Q: The target is a SocA-like antitoxin with a Panacea domain, from Bradyrhizobium: MVFVIEAKMNIQDACDYIIVRLTEDGGFLNVLKLHKLLYYCQAWSLAFGRGPLFPQNSFQAWVHGPLSRAVYDRFVQTKAMYSSVGLPDVRQGFDPMGLTEADRAFINSVLEVYAPLSGDQLEEMTHREEPWIEARAGVSASSATWVSSLKQRSIA

The starting binder is an antibody Fv, with each chain numbered sequentially: VH: QVQLQQPGAELVRPGASVKLSCKASGYLGSLDRFNWFKQRPDQGLEWIGRISVFFGTPHYNQKFKDKAILTVDRSSSTAYMQLSSLTSEDSAVYYCTREVYDRETGFLLMYWGQGTSVTVSS VL: DVVMTQTPLSLPVSLGDQASISCRSSQTLVDNFGNTLLHWYLQKPGQSPKLLIYKVSDRASGVPDRFSGSGSGTDFTLKISRVEAEDLGVYFCSQSVQIPITFGGGTKLEIK

Predicted structure:
Amino acid sequence: MVFVIEAKMNIQDACDYIIVRLTEDGGFLNVLKLHKLLYYCQAWSLAFGRGPLFPQNSFQAWVHGPLSRAVYDRFVQTKAMYSSVGLPDVRQGFDPMGLTEADRAFINSVLEVYAPLSGDQLEEMTHREEPWIEARAGVSASSATWVSSLKQRSIA
Amino acid sequence: QVQLQQPGAELVRPGASVKLSCKASGYLGSLDRFNWFKQRPDQGLEWIGRISVFFGTPHYNQKFKDKAILTVDRSSSTAYMQLSSLTSEDSAVYYCTREVYDRETGFLLMYWGQGTSVTVSS
Amino acid sequence: DVVMTQTPLSLPVSLGDQASISCRSSQTLVDNFGNTLLHWYLQKPGQSPKLLIYKVSDRASGVPDRFSGSGSGTDFTLKISRVEAEDLGVYFCSQSVQIPITFGGGTKLEIK
């Protein structure tokens, strides 16, 4: 019997890869959009039955949709949610060759679908999806960021 | 200390092809990019295209899309440009450049080769 | 394509003079990060272009402070406060905000 071994990915490596990939294509990227693209990478990994792509990370249901605490903490001192993200923001020493070809192909497939949309369009999509709606249940929609883990479930 | 080596001159016949080389000192970073420029006397610099080391997908100026083919060989740290169907209009100096990300400036610094003088002569 | 227009085409000077070169772009040169990607190069005879100024006003490493860049919108200027013999050659402005990368037609700085 051959077991499919779940490929573990560091969310910061995926983050940097997305920055480098979209820079190569001339695509627009801000912090909001970055969070949404990472969320959809995780969501589709779960939908394909591969388990969480970022097993040490969960996404929280913020007013701005699903957001990674680890990525938020990385950028909070230098960027606002709508601040542009580019090559200056890539970690020193990051090399996309450090990701497997399969992991890069997976991220590329997600980007093909979602990268043409704006961060605001992606946020609005997540607001209409069950994972965010359920995580927000009973939480005030005030200006304060609500911190809660999104439930891991298939979006398909 | 980034240096690019280009051949000094190439003499070629009309209708032939030539493959110009641009060898970088040291190892290529995955995020490095190579550009190629054409300069004829009394004409400005024209950008021919760009190729990234990691992605390997070239981007061309539309004017040169059917003239030039860009490749990069990471193992030899060498970028190449092949020019095809040469005419006298292709006689020029061709520069390669290497873009290297510099964290101190936050900018992709561009390092220029010395240029290759291509002469198309019947 | 972004058109880059330089004036003058030839700029005769005496050593020690101030020199001023103008560059106009057909559109703004601001990227998504708010950087204005307008650059200045010097090309000496028989040599490749060498970067002098990047992002309008930032001097490249090793470039003397007698070189200064300024401008905004579509109008940009390179100034040389005291021209030295090693400053002679052809100056180009360039934009890198979008492909194709484009250059001005050049300004030849030469001795009267």
């Amino acid at each position: 019997m051959v077991f499919v071994i779940e490929a573990k990915m560091n969310i910061q490596d995926a983050c940097d890869y997305i920055i480098v990939r979209l820079t190569e294509d001339g695509g627009f990227l801000n912090v909001l959009k970055l969070h949404k693209l990472l969320y959809y990478c995780q969501a589709w990994s779960l939908a394909f039955g591969r388990g969480p792509l970022f097993p040490q990370n969960s996404f929280q249901a913020w007013v701005h949709g699903p957001l990674s605490r680890a990525v938020y903490d990385r950028f909070v001192q230098t960027k606002a949610m709508y601040s542009s993200v580019g090559l200056p923001d890539v970690r020193q020493g990051f090399d996309p060759m450090g990701l497997t070809e399969a992991d890069r192909a997976f991220i590329n497939s997600v980007l093909e679908v979602y990268a043409p949309l704006s961060g605001d369009q992606l946020e609005e999509m997540t607001h209409r999806e069950e994972p965010w709606i359920e995580a927000r249940a009973g939480v005030s929609a005030s200006s304060a960021t609500w911190v809660s883990s999104l439930k891991q479930r298939s979006i398909a | 200390q980034v240096q690019l080596q280009q051949p000094g001159a190439e003499l070629v016949r009309p209708g032939a092809s030539v493959k110009l080389s641009c060898k970088a000192s040291g190892y290529l970073g995955s995020l490095d990019r190579f550009n190629w420029f054409k300069q004829r006397p009394d004409q400005g610099l024209e950008w021919i295209g760009r190729i990234s080391v990691f992605f390997g997908t070239p981007h061309y100026n539309q004017k040169f899309k059917d003239k030039a083919i860009l490749t990069v060989d990471r193992s030899s740290s060498t970028a190449y440009m092949q020019l095809s169907s040469l005419t006298s209009e292709d006689s020029a100096v061709y520069y390669c450049t290497r873009e290297v990300y510099d964290r101190e400036t936050g900018f992709l610094l561009m390092y220029w080769g010395q240029g290759t003088s291509v002469t198309v002569s019947s | 394509d972004v058109v880059m227009t330089q004036t003058p085409l030839s700029l005769p000077v005496s050593l020690g003079d101030q020199a001023s070169i103008s560059c106009r772009s057909s559109q703004t040169l601001v990227d998504n990060f708010g950087n204005t990607l307008l650059h200045w190069y010097l090309q000496k005879p028989g040599q490749s272009p060498k970067l002098l100024i990047y992002k309008v006003s930032d001097r490249a490493s090793g470039v003397p402070d007698r070189f200064s860049g300024s401008g905004s919108g579509t109008d940009f200027t390179l100034k040389i406060s005291r021209v030295e013999a090693e400053d002679l050659g052809v100056y180009f402005c360039s934009q890198s905000v979008q492909i194709p990368i484009t250059f001005g037609g050049g300004t030849k700085l030469e001795i009267k």

Where do they meet?

A: The site spans the target's helical stretch from Tyr17 to Asp25, nearby Phe28, loops and short helices from Ser84 to Met97, and Arg104. All structures and effects here are computed, with nothing measured in a lab.

Q: Light-chain Phe33, in CDR-L1, rests against target Ser84, Val85 and Gly86. What happens to binding with F33I?

A: It is predicted to weaken, and the complex has no reliable placement. A flat ring probably covers this stretch better than a branched side chain.

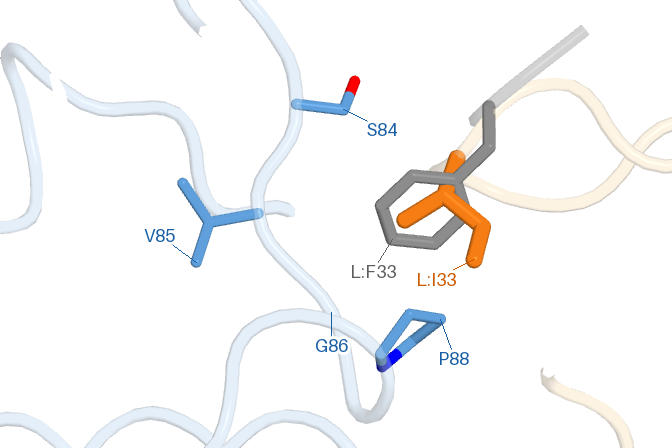
Light-chain F33I near target Ser84, Val85, Gly86 and Pro88, with the old side chain gray, the new orange and the target blue. Each close-up shows one of several predicted models, with close polar atoms joined by dashes; some don't hold up in repeat predictions, and the text doesn't count them.

Q: Heavy-chain Gly106, in CDR-H3, grazes target Pro88. Give me a call on G106D together with light-chain F33G.

A: Cut; predicted binding worsens sharply, and the pose is uncertain. Losing the ring may matter, but the two replacements can't be separated.

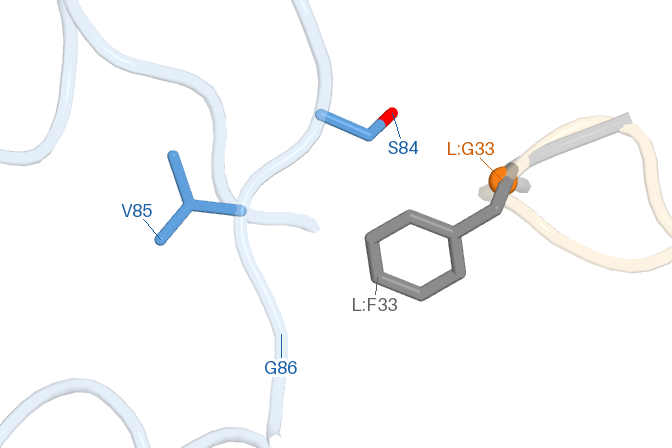
Light-chain F33G, overlaid on the parent's pose, near target Ser84, Val85 and Gly86.

Q: In heavy-chain CDR-H2, Ser52 brushes target Glu24, and Phe55 lies against target Val20, Arg21 and Glu24. Is the mutant with S52N and F55Y worse than the parent?

A: Yes, far worse in the prediction, with no dependable pose. Both side chains grow and might crowd the helix, though either could be responsible.

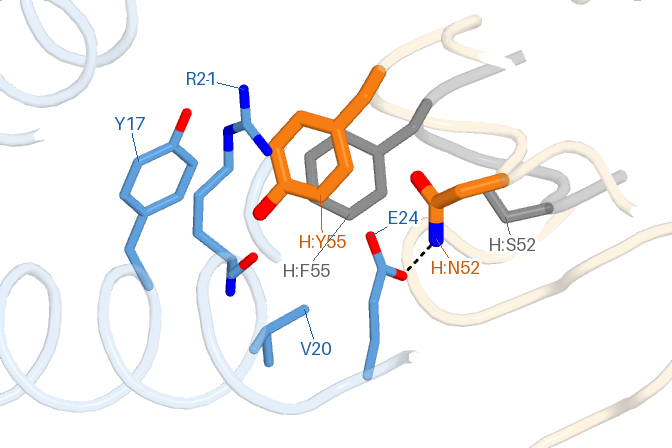
Heavy-chain S52N and F55Y near target Tyr17, Val20, Arg21 and Glu24.

Q: Heavy-chain Pro58, in CDR-H2, makes no lasting target contact, and Gly106 still skims target Pro88. What do P58T and G106Q do together?

A: Predicted binding improves, so this becomes the parent. Thr58 stays clear of the target, while Gln106 settles against Pro88. Heavy-chain Ser52 now presses on target Glu24, and heavy-chain Arg103 gains a hydrogen bond to Pro88's backbone. Glutamine's reach may help, but neither replacement can take the credit alone.

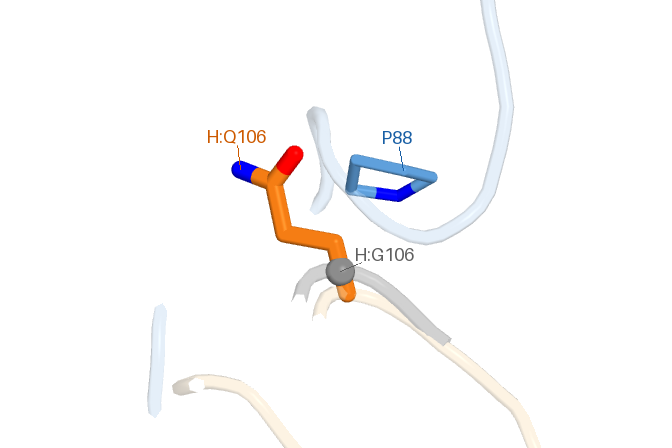
Heavy-chain G106Q beside target Pro88.

Q: Light-chain Asn32, in CDR-L1, has a backbone hydrogen bond to target Ser84. Keep or cut N32W?

A: Cut; expected binding falls steeply, and no trustworthy pose emerges. Tryptophan may be too bulky to let the loop sit close.

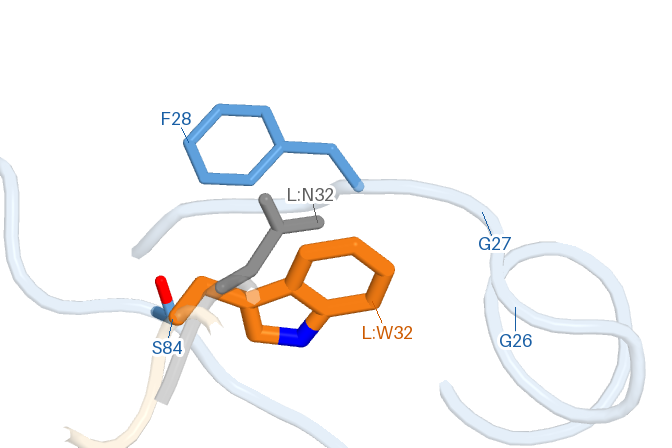
Light-chain N32W near target Gly26, Gly27, Phe28 and Ser84.

Q: Heavy-chain Arg103, in CDR-H3, hydrogen-bonds to the target backbone at Pro88, Val90 and Arg91, and leans on Gln92. Does R103L bind worse?

A: Yes, it is predicted to be much worse. Leucine keeps the Gln92 contact but loses the hydrogen bonds. Arginine's guanidinium group can donate to several backbone carbonyls at once, which likely anchors the loop.

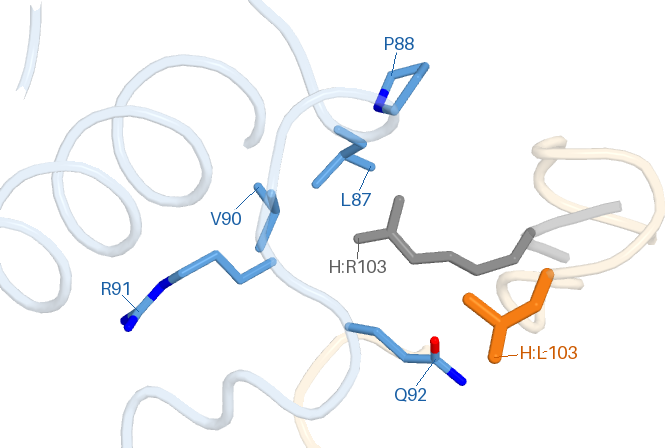
Heavy-chain R103L near target Leu87, Pro88, Val90, Arg91 and Gln92.

Q: Heavy-chain Ser30, in CDR-H1, hydrogen-bonds to target Asp95 and touches Pro96. What happens with S30N?

A: Modelled binding gets much weaker. Asparagine keeps both interactions, so the contacts don't explain the loss.

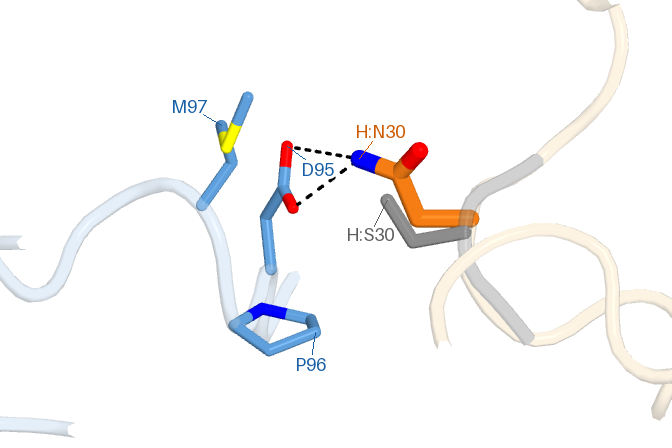
Heavy-chain S30N near target Asp95, Pro96 and Met97.

Q: And your call on S30G, at that same serine?

A: Cut; predicted binding drops heavily, and the placement is unreliable. Glycine has no hydroxyl to offer target Asp95. Since asparagine also fares poorly, serine's particular size and geometry may matter.

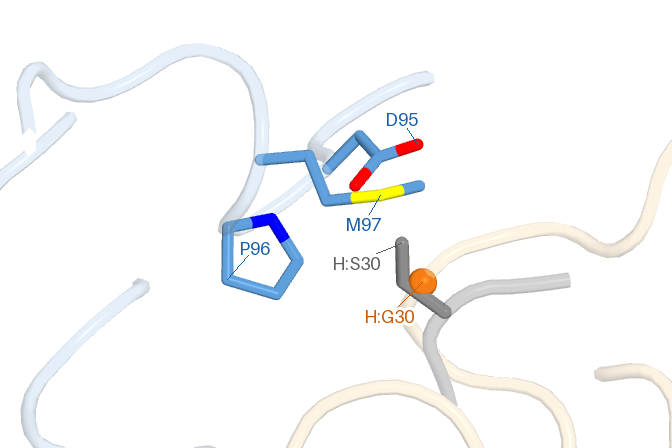
Heavy-chain S30G near target Asp95, Pro96 and Met97.

Q: In the current parent, heavy-chain Phe55 covers target Tyr17, Val20, Arg21 and Glu24. Is F55D worse?

A: Yes, far worse as computed, without a settled pose. Aspartate probably gives up nonpolar coverage while bringing a negative charge near Glu24.

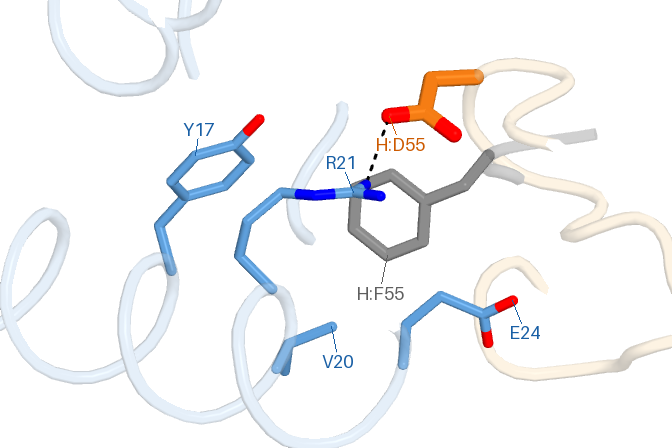
Heavy-chain F55D near target Tyr17, Val20, Arg21 and Glu24.

Q: Heavy-chain Leu31, in CDR-H1, sits against target Val20 and Pro96. What does L31K do to binding?

A: It is expected to weaken greatly, and the pose is in doubt. Burying a charge between those nonpolar residues is likely costly.

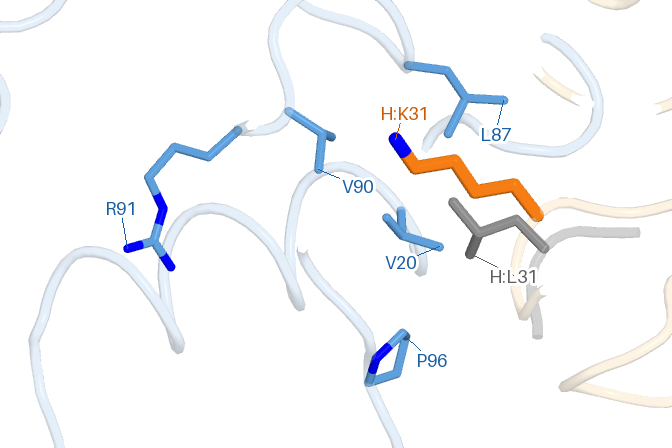
Heavy-chain L31K near target Val20, Leu87, Val90, Arg91 and Pro96.

Q: Heavy-chain Phe54, in CDR-H2, contacts target Pro96, Met97 and Arg104. Keep, cut or indifferent on F54Y?

A: Cut; predicted binding is much worse, with no convincing placement. The added hydroxyl may lack room or a hydrogen-bonding partner.

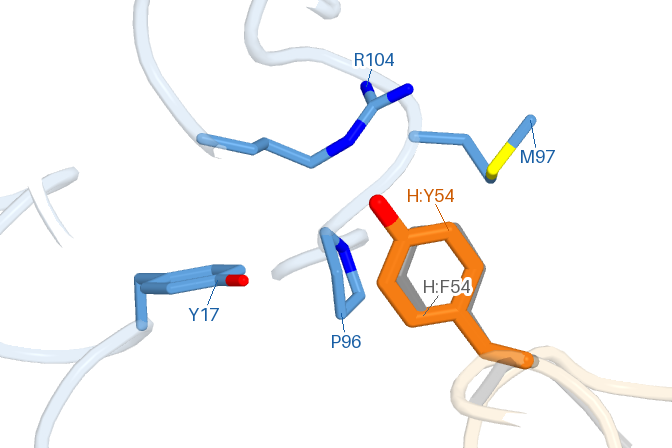
Heavy-chain F54Y near target Tyr17, Pro96, Met97 and Arg104.

Q: Heavy-chain Leu108, in CDR-H3, rests on target Leu87. Is the L108N mutant worse than the parent?

A: No, it is predicted to bind better and becomes the parent. Asn108 makes no consistent target contact, so the contacts don't account for the gain. The leucine pairing appears dispensable.

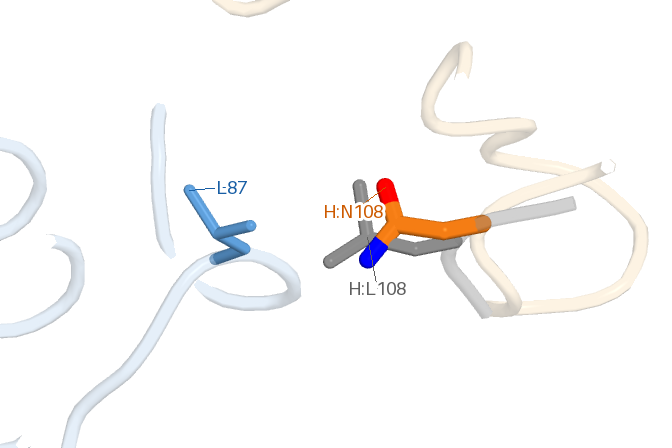
Heavy-chain L108N near target Leu87.

Q: Back to heavy-chain Phe55, lying along the target helix from Tyr17 to Glu24. What happens with F55I?

A: Computed binding gets much weaker. Isoleucine only grazes target Arg21, Glu24 and Asp25, and heavy-chain Ser52 loses its contact with Glu24. Heavy-chain Phe54 picks up target Tyr17 and Val20, and light-chain Phe33 reaches target Pro88, without compensating. Position 55 seems to need a broad ring as well as nonpolar character.

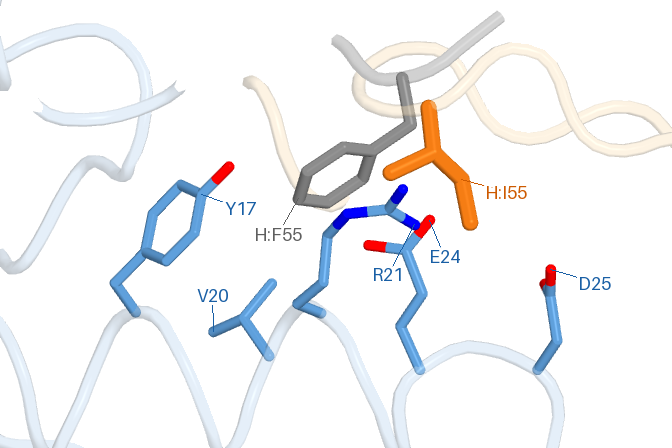
Heavy-chain F55I near target Tyr17, Val20, Arg21, Glu24 and Asp25.

Q: Heavy-chain Arg33, in CDR-H1, has a glancing contact with target Glu24. What's your call on R33P?

A: Cut; predicted binding falls sharply, leaving the pose uncertain. So light a contact hardly explains that. Proline may distort the loop, or the positive charge may matter near Glu24.

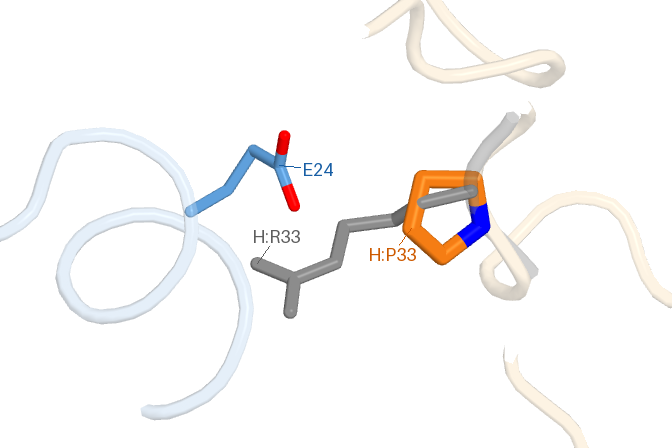
Heavy-chain R33P, overlaid on the parent's pose, near target Glu24.

Q: Heavy-chain Phe54 still meets target Pro96, Met97 and Arg104. Does F54V bind worse?

A: Yes, much worse in the prediction. Valine keeps Pro96 and Met97 but misses Arg104, and heavy-chain Ser30 comes off Pro96. Heavy-chain His59 gains contact and a hydrogen bond with target Asp25, and heavy-chain Tyr101 reaches target Pro88, but these don't make up for it. Taken with the tyrosine result, this suggests a spot closely matched to phenylalanine.

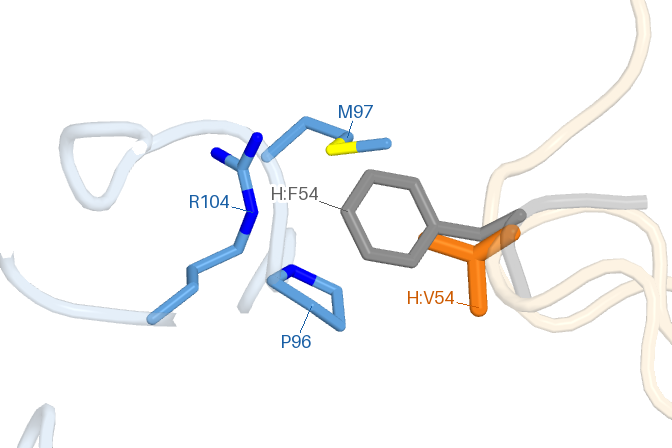
Heavy-chain F54V near target Pro96, Met97 and Arg104.

Q: Heavy-chain Ser52 presses against target Glu24. What happens if we go with S52G?

A: Predicted binding improves, and the replacement is kept. Gly52 only brushes Glu24, but heavy-chain Thr57 now hydrogen-bonds to it through both backbone and side chain. Heavy-chain Leu31 loses touch with target Pro96. Removing the side chain may give Glu24 room to engage the CDR-H2 loop.

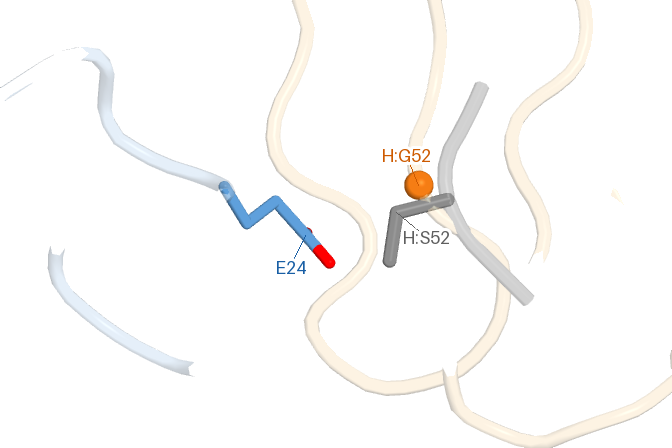
Heavy-chain S52G beside target Glu24.

Q: Which design comes out best?

A: That mutant, carrying heavy-chain S52G, P58T, G106Q and L108N. It is predicted to bind far better than the start, with a confidently modelled interface: VH: QVQLQQPGAELVRPGASVKLSCKASGYLGSLDRFNWFKQRPDQGLEWIGRIGVFFGTTHYNQKFKDKAILTVDRSSSTAYMQLSSLTSEDSAVYYCTREVYDRETQFNLMYWGQGTSVTVSS VL: DVVMTQTPLSLPVSLGDQASISCRSSQTLVDNFGNTLLHWYLQKPGQSPKLLIYKVSDRASGVPDRFSGSGSGTDFTLKISRVEAEDLGVYFCSQSVQIPITFGGGTKLEIK

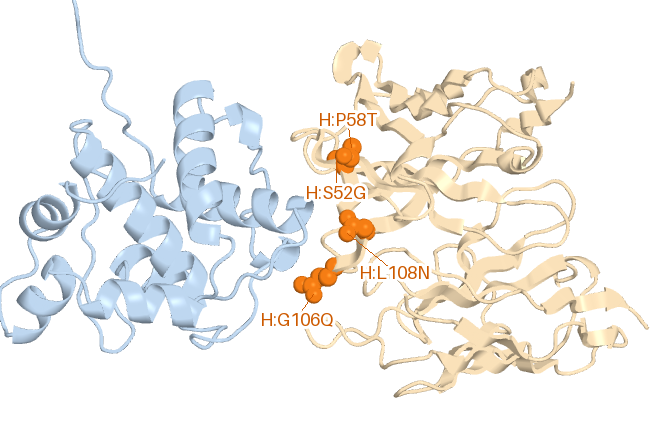
The final complex, with the target pale blue, the binder pale orange and side chains that differ from the start as orange spheres.

Q: What does this target want from a binder?

A: The predictions favor nonpolar coverage backed by well-placed hydrogen bonds. On the heavy chain, that means Phe55 along the target's Tyr17 to Glu24 helix, Phe54 against target Pro96, Met97 and Arg104, and Leu31 on target Val20. Light-chain Phe33 covers target Ser84 to Gly86. Heavy-chain Tyr101 lies on target Leu87 and Pro88, though no mutant tests it.

For polar anchors, they favor heavy-chain Ser30 at target Asp95, heavy-chain Arg103 at the target backbone around Val90, and light-chain Asn32 at target Ser84. Glycine at heavy-chain 52 appears to let neighboring Gly56 and Thr57 hydrogen-bond to target Glu24, with Thr57 also reaching Asp25. Heavy-chain 108 does better with asparagine than leucine, and Thr58 and Gln106 are supported only as a pair.

The predictions argue against shrinking the interface phenylalanines, adding a hydroxyl to heavy-chain Phe54, putting charge at heavy-chain 31 or 55, and replacing heavy-chain Ser30 or Arg103. They also disfavor tryptophan at light-chain 32 and proline at heavy-chain 33.